# Editing a minibinder against UPF0235 protein EDD75_2105

The target is UPF0235 protein EDD75_2105 from Thermoanaerobacteraceae.

Target sequence: MAAPSDLANLFQADGDGVRFRVRVTPRAAKNAICGVVDTVLRVRIAAPPVEGRANEALLRYLSEVFRVPVRRLTILYGEGGREKTIRIAGLRPEEALEAVARVLPAKS

Starting binder: HHESYEEAARRFRREYERDRRRGSGNAQELMEAFAAMLMALRNDGPGSPAARRARRRFRRVIRRAQ

Here is the predicted structure of the unmutated complex.
Amino acid sequence: MAAPSDLANLFQADGDGVRFRVRVTPRAAKNAICGVVDTVLRVRIAAPPVEGRANEALLRYLSEVFRVPVRRLTILYGEGGREKTIRIAGLRPEEALEAVARVLPAKS
Amino acid sequence: HHESYEEAARRFRREYERDRRRGSGNAQELMEAFAAMLMALRNDGPGSPAARRARRRFRRVIRRAQ
């Protein structure tokens, strides 16, 4: 679920790419984007909260969602925490927004 | 009568990038209008009253940004 204003403020243009915040819930049954709350992308990751494992799974999942090679994704901040800032190189903000809109859960 | 989604996305990209270069301060309003249109199309369907309202609003914001 996501209000249009939260979705609109999720992605910030950053050079040739975008940056955005995520909040990760590990130990999920499957990888899923759950919504956008307070301009933070909520993501569940099917990986244990073991150092590095959840981050790797997160970046691979986001690579699939945004349809970019995983090497274009970087964790800028929050590598050790559940709330992180991600940069994706070579992706326009409208493309990022479209990708998230495609996979968001239906409204309640 | 309908502008295709692809046409709308192209117009958005053009005006969003133009606004960012000029620094006129409309980039966020453009993104909000585009996001609202996307969500209305996805949640309510392209022919719905909500989608028509969102599309009209998007067109108005695009025109104002020029």

Nothing here is measured in a lab: every structure and every outcome is a computed prediction.

## Design 1

Q: How does F12L, in the binder's first helix, affect complex formation?

A: Complex formation is predicted to be favoured. The phenylalanine rests against target E94, while leucine makes no lasting contact. The gain may come from elsewhere: binder E6 now forms a salt bridge with target R67, and binder Y5 shifts its packing from target E98 to R102. This design becomes the parent sequence.

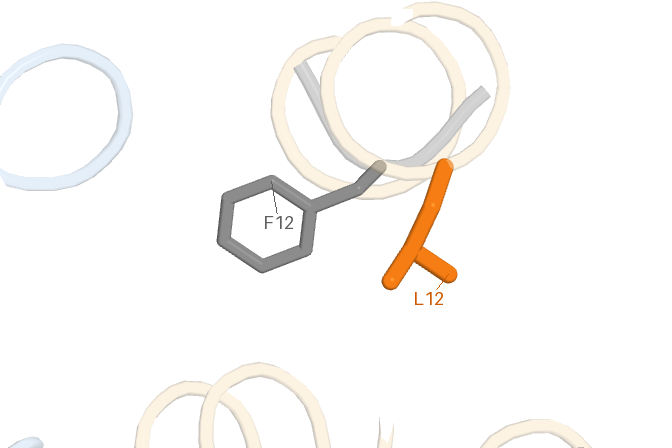
F12L, with the old binder overlaid on the new pose and no target residue near enough to draw; close-ups show old side chains in gray, new ones in orange and target residues in blue. Only one of the repeated predictions is pictured each time, with dashes for its possible hydrogen bonds; a bond that most other predictions lack is treated as absent in the text.

## Design 2

Q: What verdict would you give R13K with Y16R, both in the first helix?

A: Very unfavourable; predicted binding drops sharply. In the parent sequence, R13 forms salt bridges with target E95 and E98, and Y16 lies against target E94. The variant has no reliable pose, so contacts cannot show which edit matters. Both are dropped.

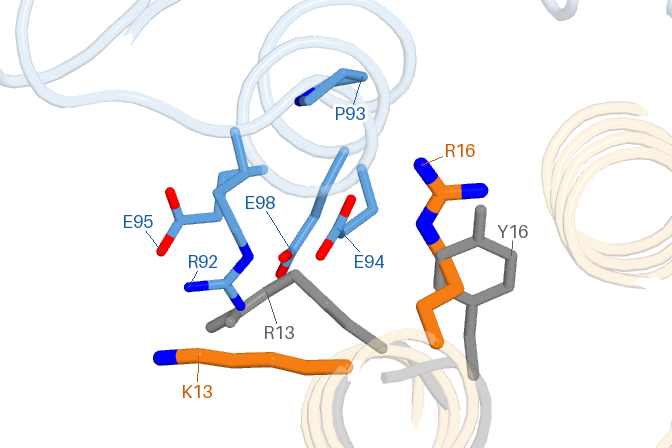
R13K and Y16R overlaid on the parent sequence's pose, with target R92, P93, E94, E95 and E98.

## Design 3

Q: Is F34L, in the second helix, expected to enhance or reduce affinity?

A: It is expected to reduce it, so F34 stays. Both side chains touch target E94 and L97, leaving the loss largely unexplained. The broader aromatic ring may simply cover this patch better.

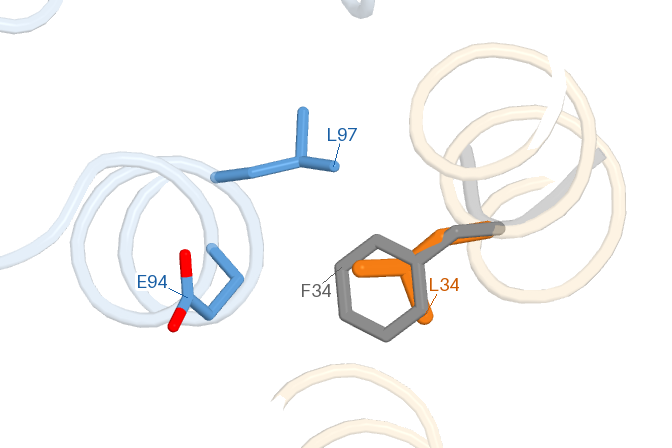
F34L beside target E94 and L97.

## Design 4

Q: Suppose A36E and L38M enter the second helix. What happens to binding?

A: It is predicted to weaken, and neither edit is kept. Position 36 still meets target P4, and position 38 still meets target L97, E98 and A101. Binder R42 loses a hydrogen bond to the target's R102 backbone, but neither edit can be singled out.

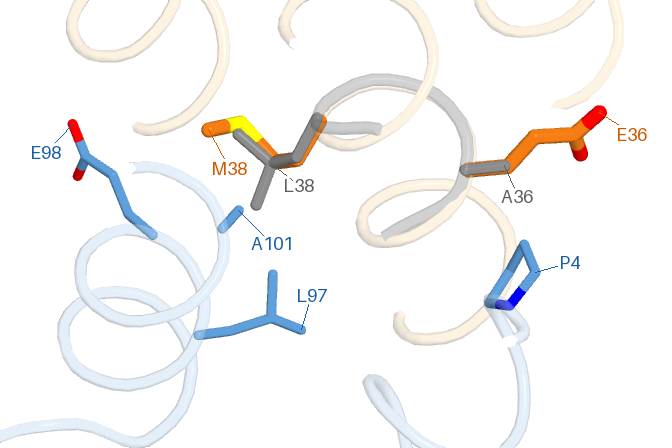
A36E and L38M with target P4, L97, E98 and A101.

## Design 5

Q: Do E17R and D19A, in the first helix, make the association less stable?

A: No, it is predicted to become more stable, and both join the parent sequence. E17 pairs with target R92 but sits near the like charges of E94 and E95. Arginine reverses this, bridging to both glutamates, while binder R13 and R20 give up bridges there. Better charge matching is plausible, although D19A, which touches no target residue, may also contribute.

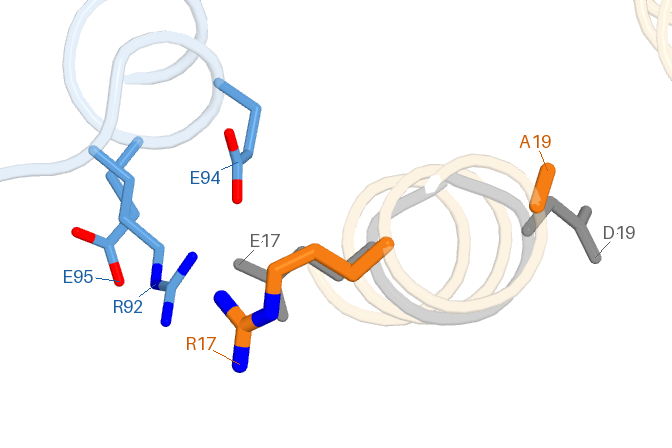
The E17R and D19A design, with target R92, E94 and E95.

## Design 6

Q: How does M39Y, in the second helix, affect complex formation?

A: Complex formation is predicted to be disfavoured, so M39 stays. Flexible methionine nestles against target L7 and L104, whereas tyrosine only grazes A2, L7 and K107. With these neighbours, the rigid ring apparently finds little to rest on.

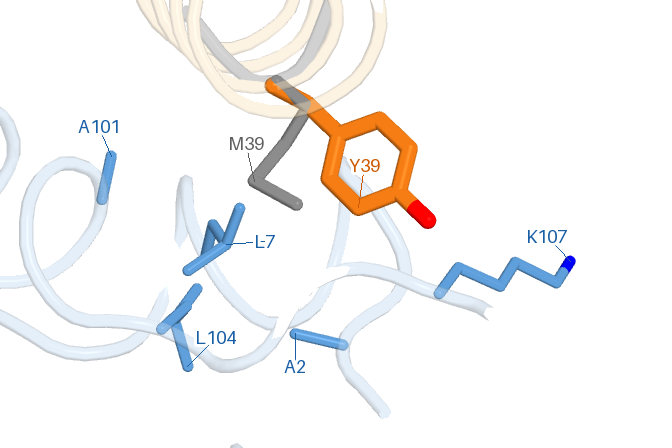
M39Y with target A2, L7, A101, L104 and K107.

## Design 7

Q: What is your verdict on L38V, one position earlier?

A: Unfavourable; predicted binding goes down, and the edit is dropped. Leucine spans target L97, E98 and A101, but the shorter valine reaches only L97. Binder Y5 and E6 also lose contacts, suggesting that position 38 influences how the first helix sits.

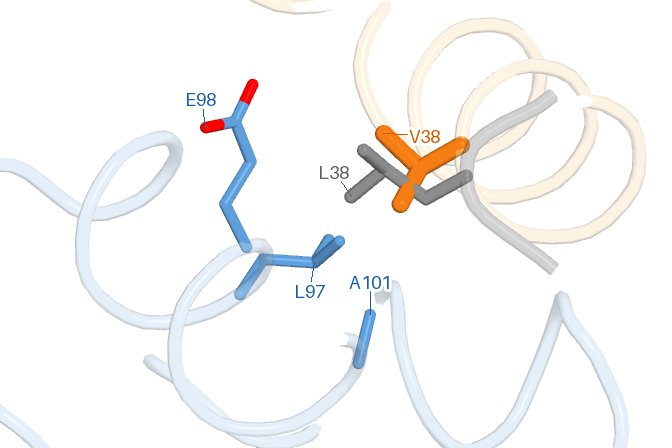
L38V with target L97, E98 and A101.

## Design 8

Q: Are A9R, M31L and L38A together expected to enhance or reduce affinity?

A: They are expected to reduce it greatly, and none is kept. In the first helix, R9 adds a salt bridge to target E98. In the second, L31 trades target A8 for E94, and A38 scarcely reaches target A101. Lost hydrophobic packing may outweigh the new charge pair, though the edits are not tested separately.

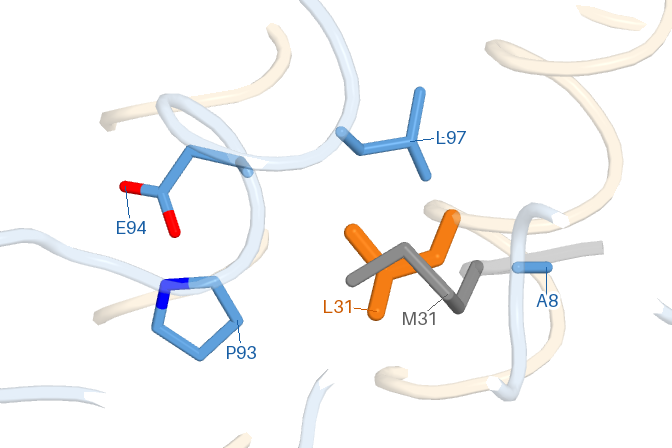
M31L with target A8, P93, E94 and L97.

## Design 9

Q: Suppose the second helix takes Q28V and A35V. What happens to binding?

A: It would probably weaken, according to the prediction, so both are dropped. V35 extends alanine's contact with target P4 to L7, A8 and L97, but V28 cannot keep glutamine's hydrogen bond to target N9. Binder E6 also loses its salt bridge. More packing at one site does not ensure a better interface.

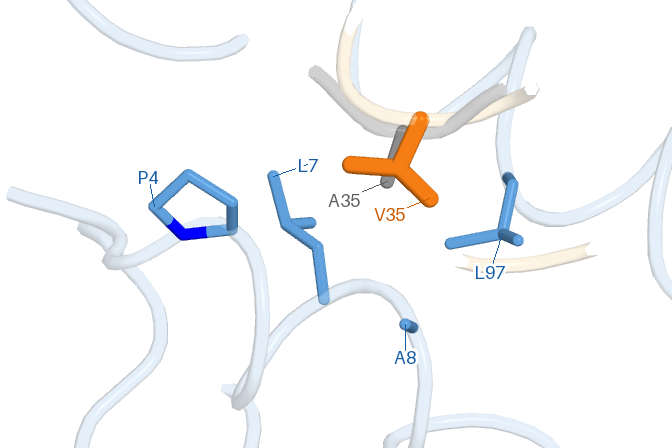
A35V with target P4, L7, A8 and L97.

## Design 10

Q: Do L38A and R42F, both in the second helix, destabilise the association?

A: Yes, it is predicted to become less stable, and the parent sequence stands. A38 only brushes target L97 and A101. F42 lies against target E98, A101 and R102, but its ring cannot replace arginine's hydrogen bonds to the backbone of R102 and L104. Either loss could matter.

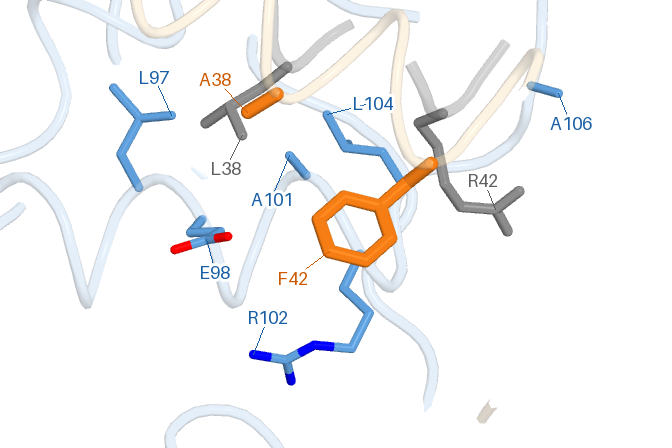
L38A and R42F with target L97, E98, A101, R102, L104 and A106.

## Design 11

Q: How does L38Y affect complex formation?

A: Complex formation is predicted to be strongly disfavoured, so L38 stays. Tyrosine keeps target E98 and A101 but loses L97, and binder Y5, E6 and A9 all shed contacts. The site seems ill suited to a bulky ring with a polar tip.

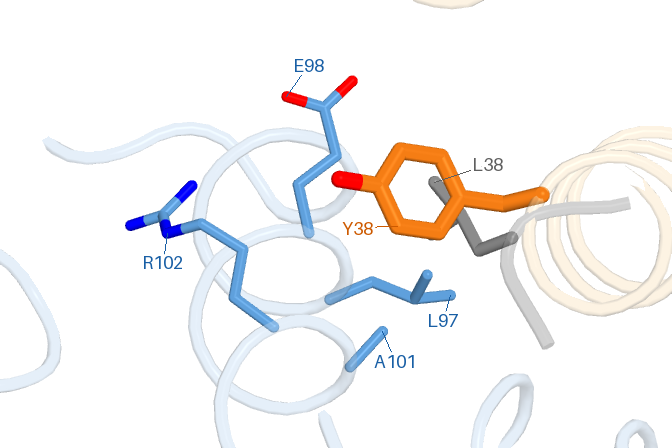
L38Y with target L97, E98, A101 and R102.

## Design 12

Q: What verdict would you give Y5F, E6D and A50E?

A: Favourable; predicted binding goes up, and all three enter the parent sequence. In the first helix, F5 gives up tyrosine's hydrogen bond to the target's E98 backbone and rests on A101 and R102. D6 bridges to target R102 instead of R67. Position 50, in the third helix, stays clear of the target. Engaging R102 with both a ring and an acid may help, but no edit is isolated.

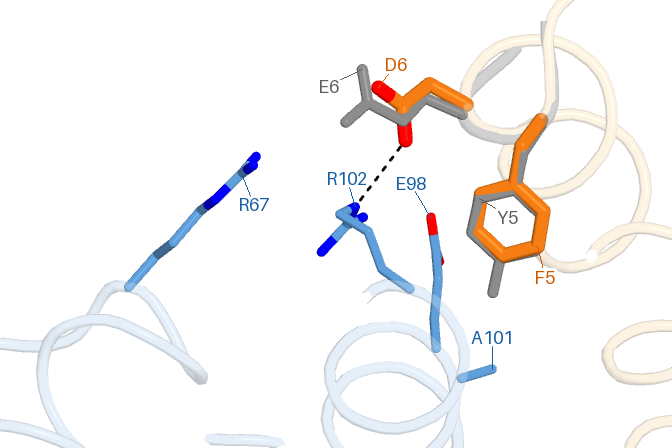
Y5F and E6D with target R67, E98, A101 and R102.

## Design 13

Q: Are F5H, R13N, R17Y and Q28S expected to enhance or reduce affinity?

A: They are expected to reduce it sharply, and all are dropped. H5 leaves target A101 and R102, while S28 loses the hydrogen bond to target N9. Uncharged N13 and Y17 forfeit the salt bridges to target E94, E95 and E98. These losses plausibly add up.

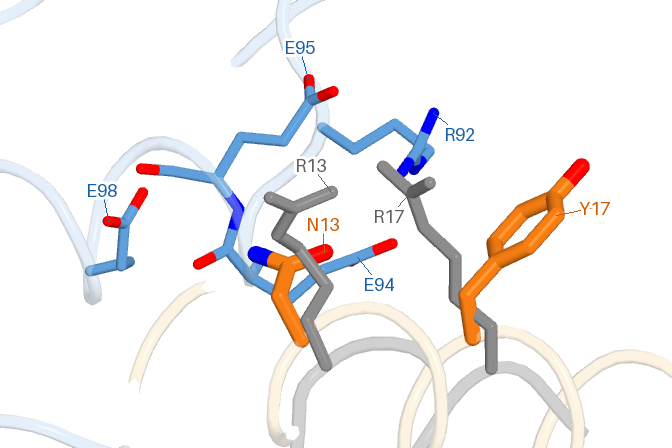
R13N and R17Y with target R92, E94, E95 and E98.

## Design 14

Q: Suppose M31F and A35V enter the second helix. What happens to binding?

A: It is predicted to weaken, so neither is kept. Beyond target A8, F31 now reaches P93, E94 and L97, and V35 reaches L7 and L97. Yet binder Q28, E32 and F34 lose contacts, perhaps because the extra bulk pushes these neighbours away.

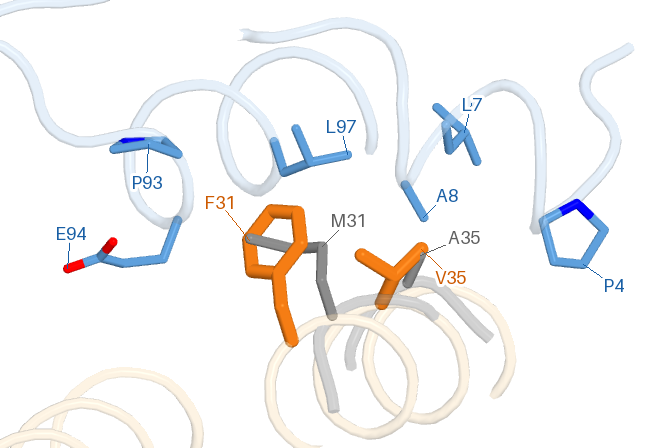
M31F and A35V with target P4, L7, A8, P93, E94 and L97.

## Design 15

Q: Do L12F, E32M, L38V and M39Y make the association less stable?

A: No, it is predicted to become more stable, and all four join the parent sequence. The restored F12 meets target E94 and L97. M32 extends glutamate's contact with target A8 to P4 and S5. V38 now touches target L7 and A101, while Y39 leaves L7 and L104 for M1, A3 and P4.

L38V and M39Y each hurt alone, and removing F12 helped earlier. Their effects appear to depend on context, perhaps because the second helix now sits differently against the target's N-terminus.

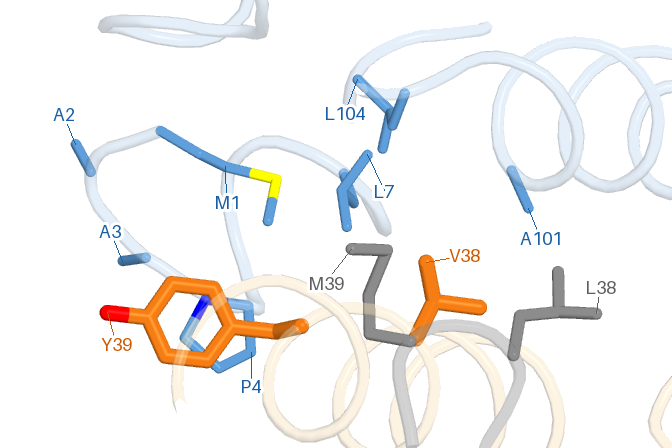
L38V and M39Y with target M1, A2, A3, P4, L7, A101 and L104.

## Design 16

Q: How do R13K, R20K and F34H affect complex formation?

A: Complex formation is predicted to be disfavoured, and none is kept. K13 loses arginine's salt bridge to target E98, and K20 loses only faint contacts. H34 swaps packing on target L97 for a hydrogen bond to E98, possibly a poor trade for hydrophobic cover.

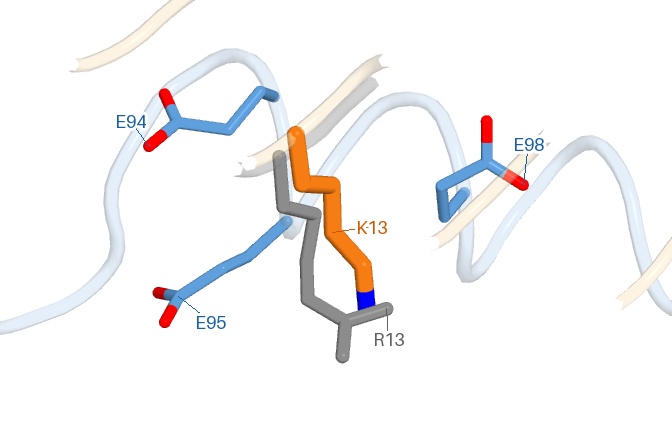
R13K with target E94, E95 and E98.

## What this target wants

Design 15 is the best overall, with a confidently modelled interface and far better predicted binding than the start. It carries Y5F, E6D, E17R, D19A, E32M, L38V, M39Y and A50E.

Final binder: HHESFDEAARRFRREYRRARRRGSGNAQELMMAFAAMVYALRNDGPGSPEARRARRRFRRVIRRAQ

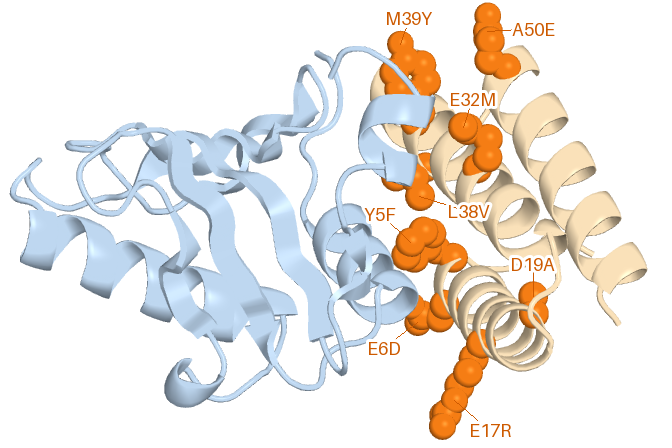
The final complex, with the target in pale blue, the binder in pale orange and side chains that differ from the start as orange spheres.

The predictions favor a largely hydrophobic second helix. Binder M31, F34, A35 and V38 cover target L7, A8, L97 and A101, while M32 and Y39 lie against its N-terminus. R42 adds hydrogen bonds to the target backbone at A101, R102 and L104.

On the first helix, they favor a ring at position 5 and an acid at 6 for target R102, plus aromatic F12 and Y16 against target E94. R13 pairs with target E98. R17 arrives with salt bridges, but in the final model it only rests against target R92.

The predictions argue against leucine at binder position 34 and tyrosine at 38. Designs that replace R13 or R42, shrink 38 to alanine or enlarge A35 also fare worse, though always alongside other edits. Valine at 38 and tyrosine at 39 are favored only in combination with F12 and M32, so judge them together with their neighbours.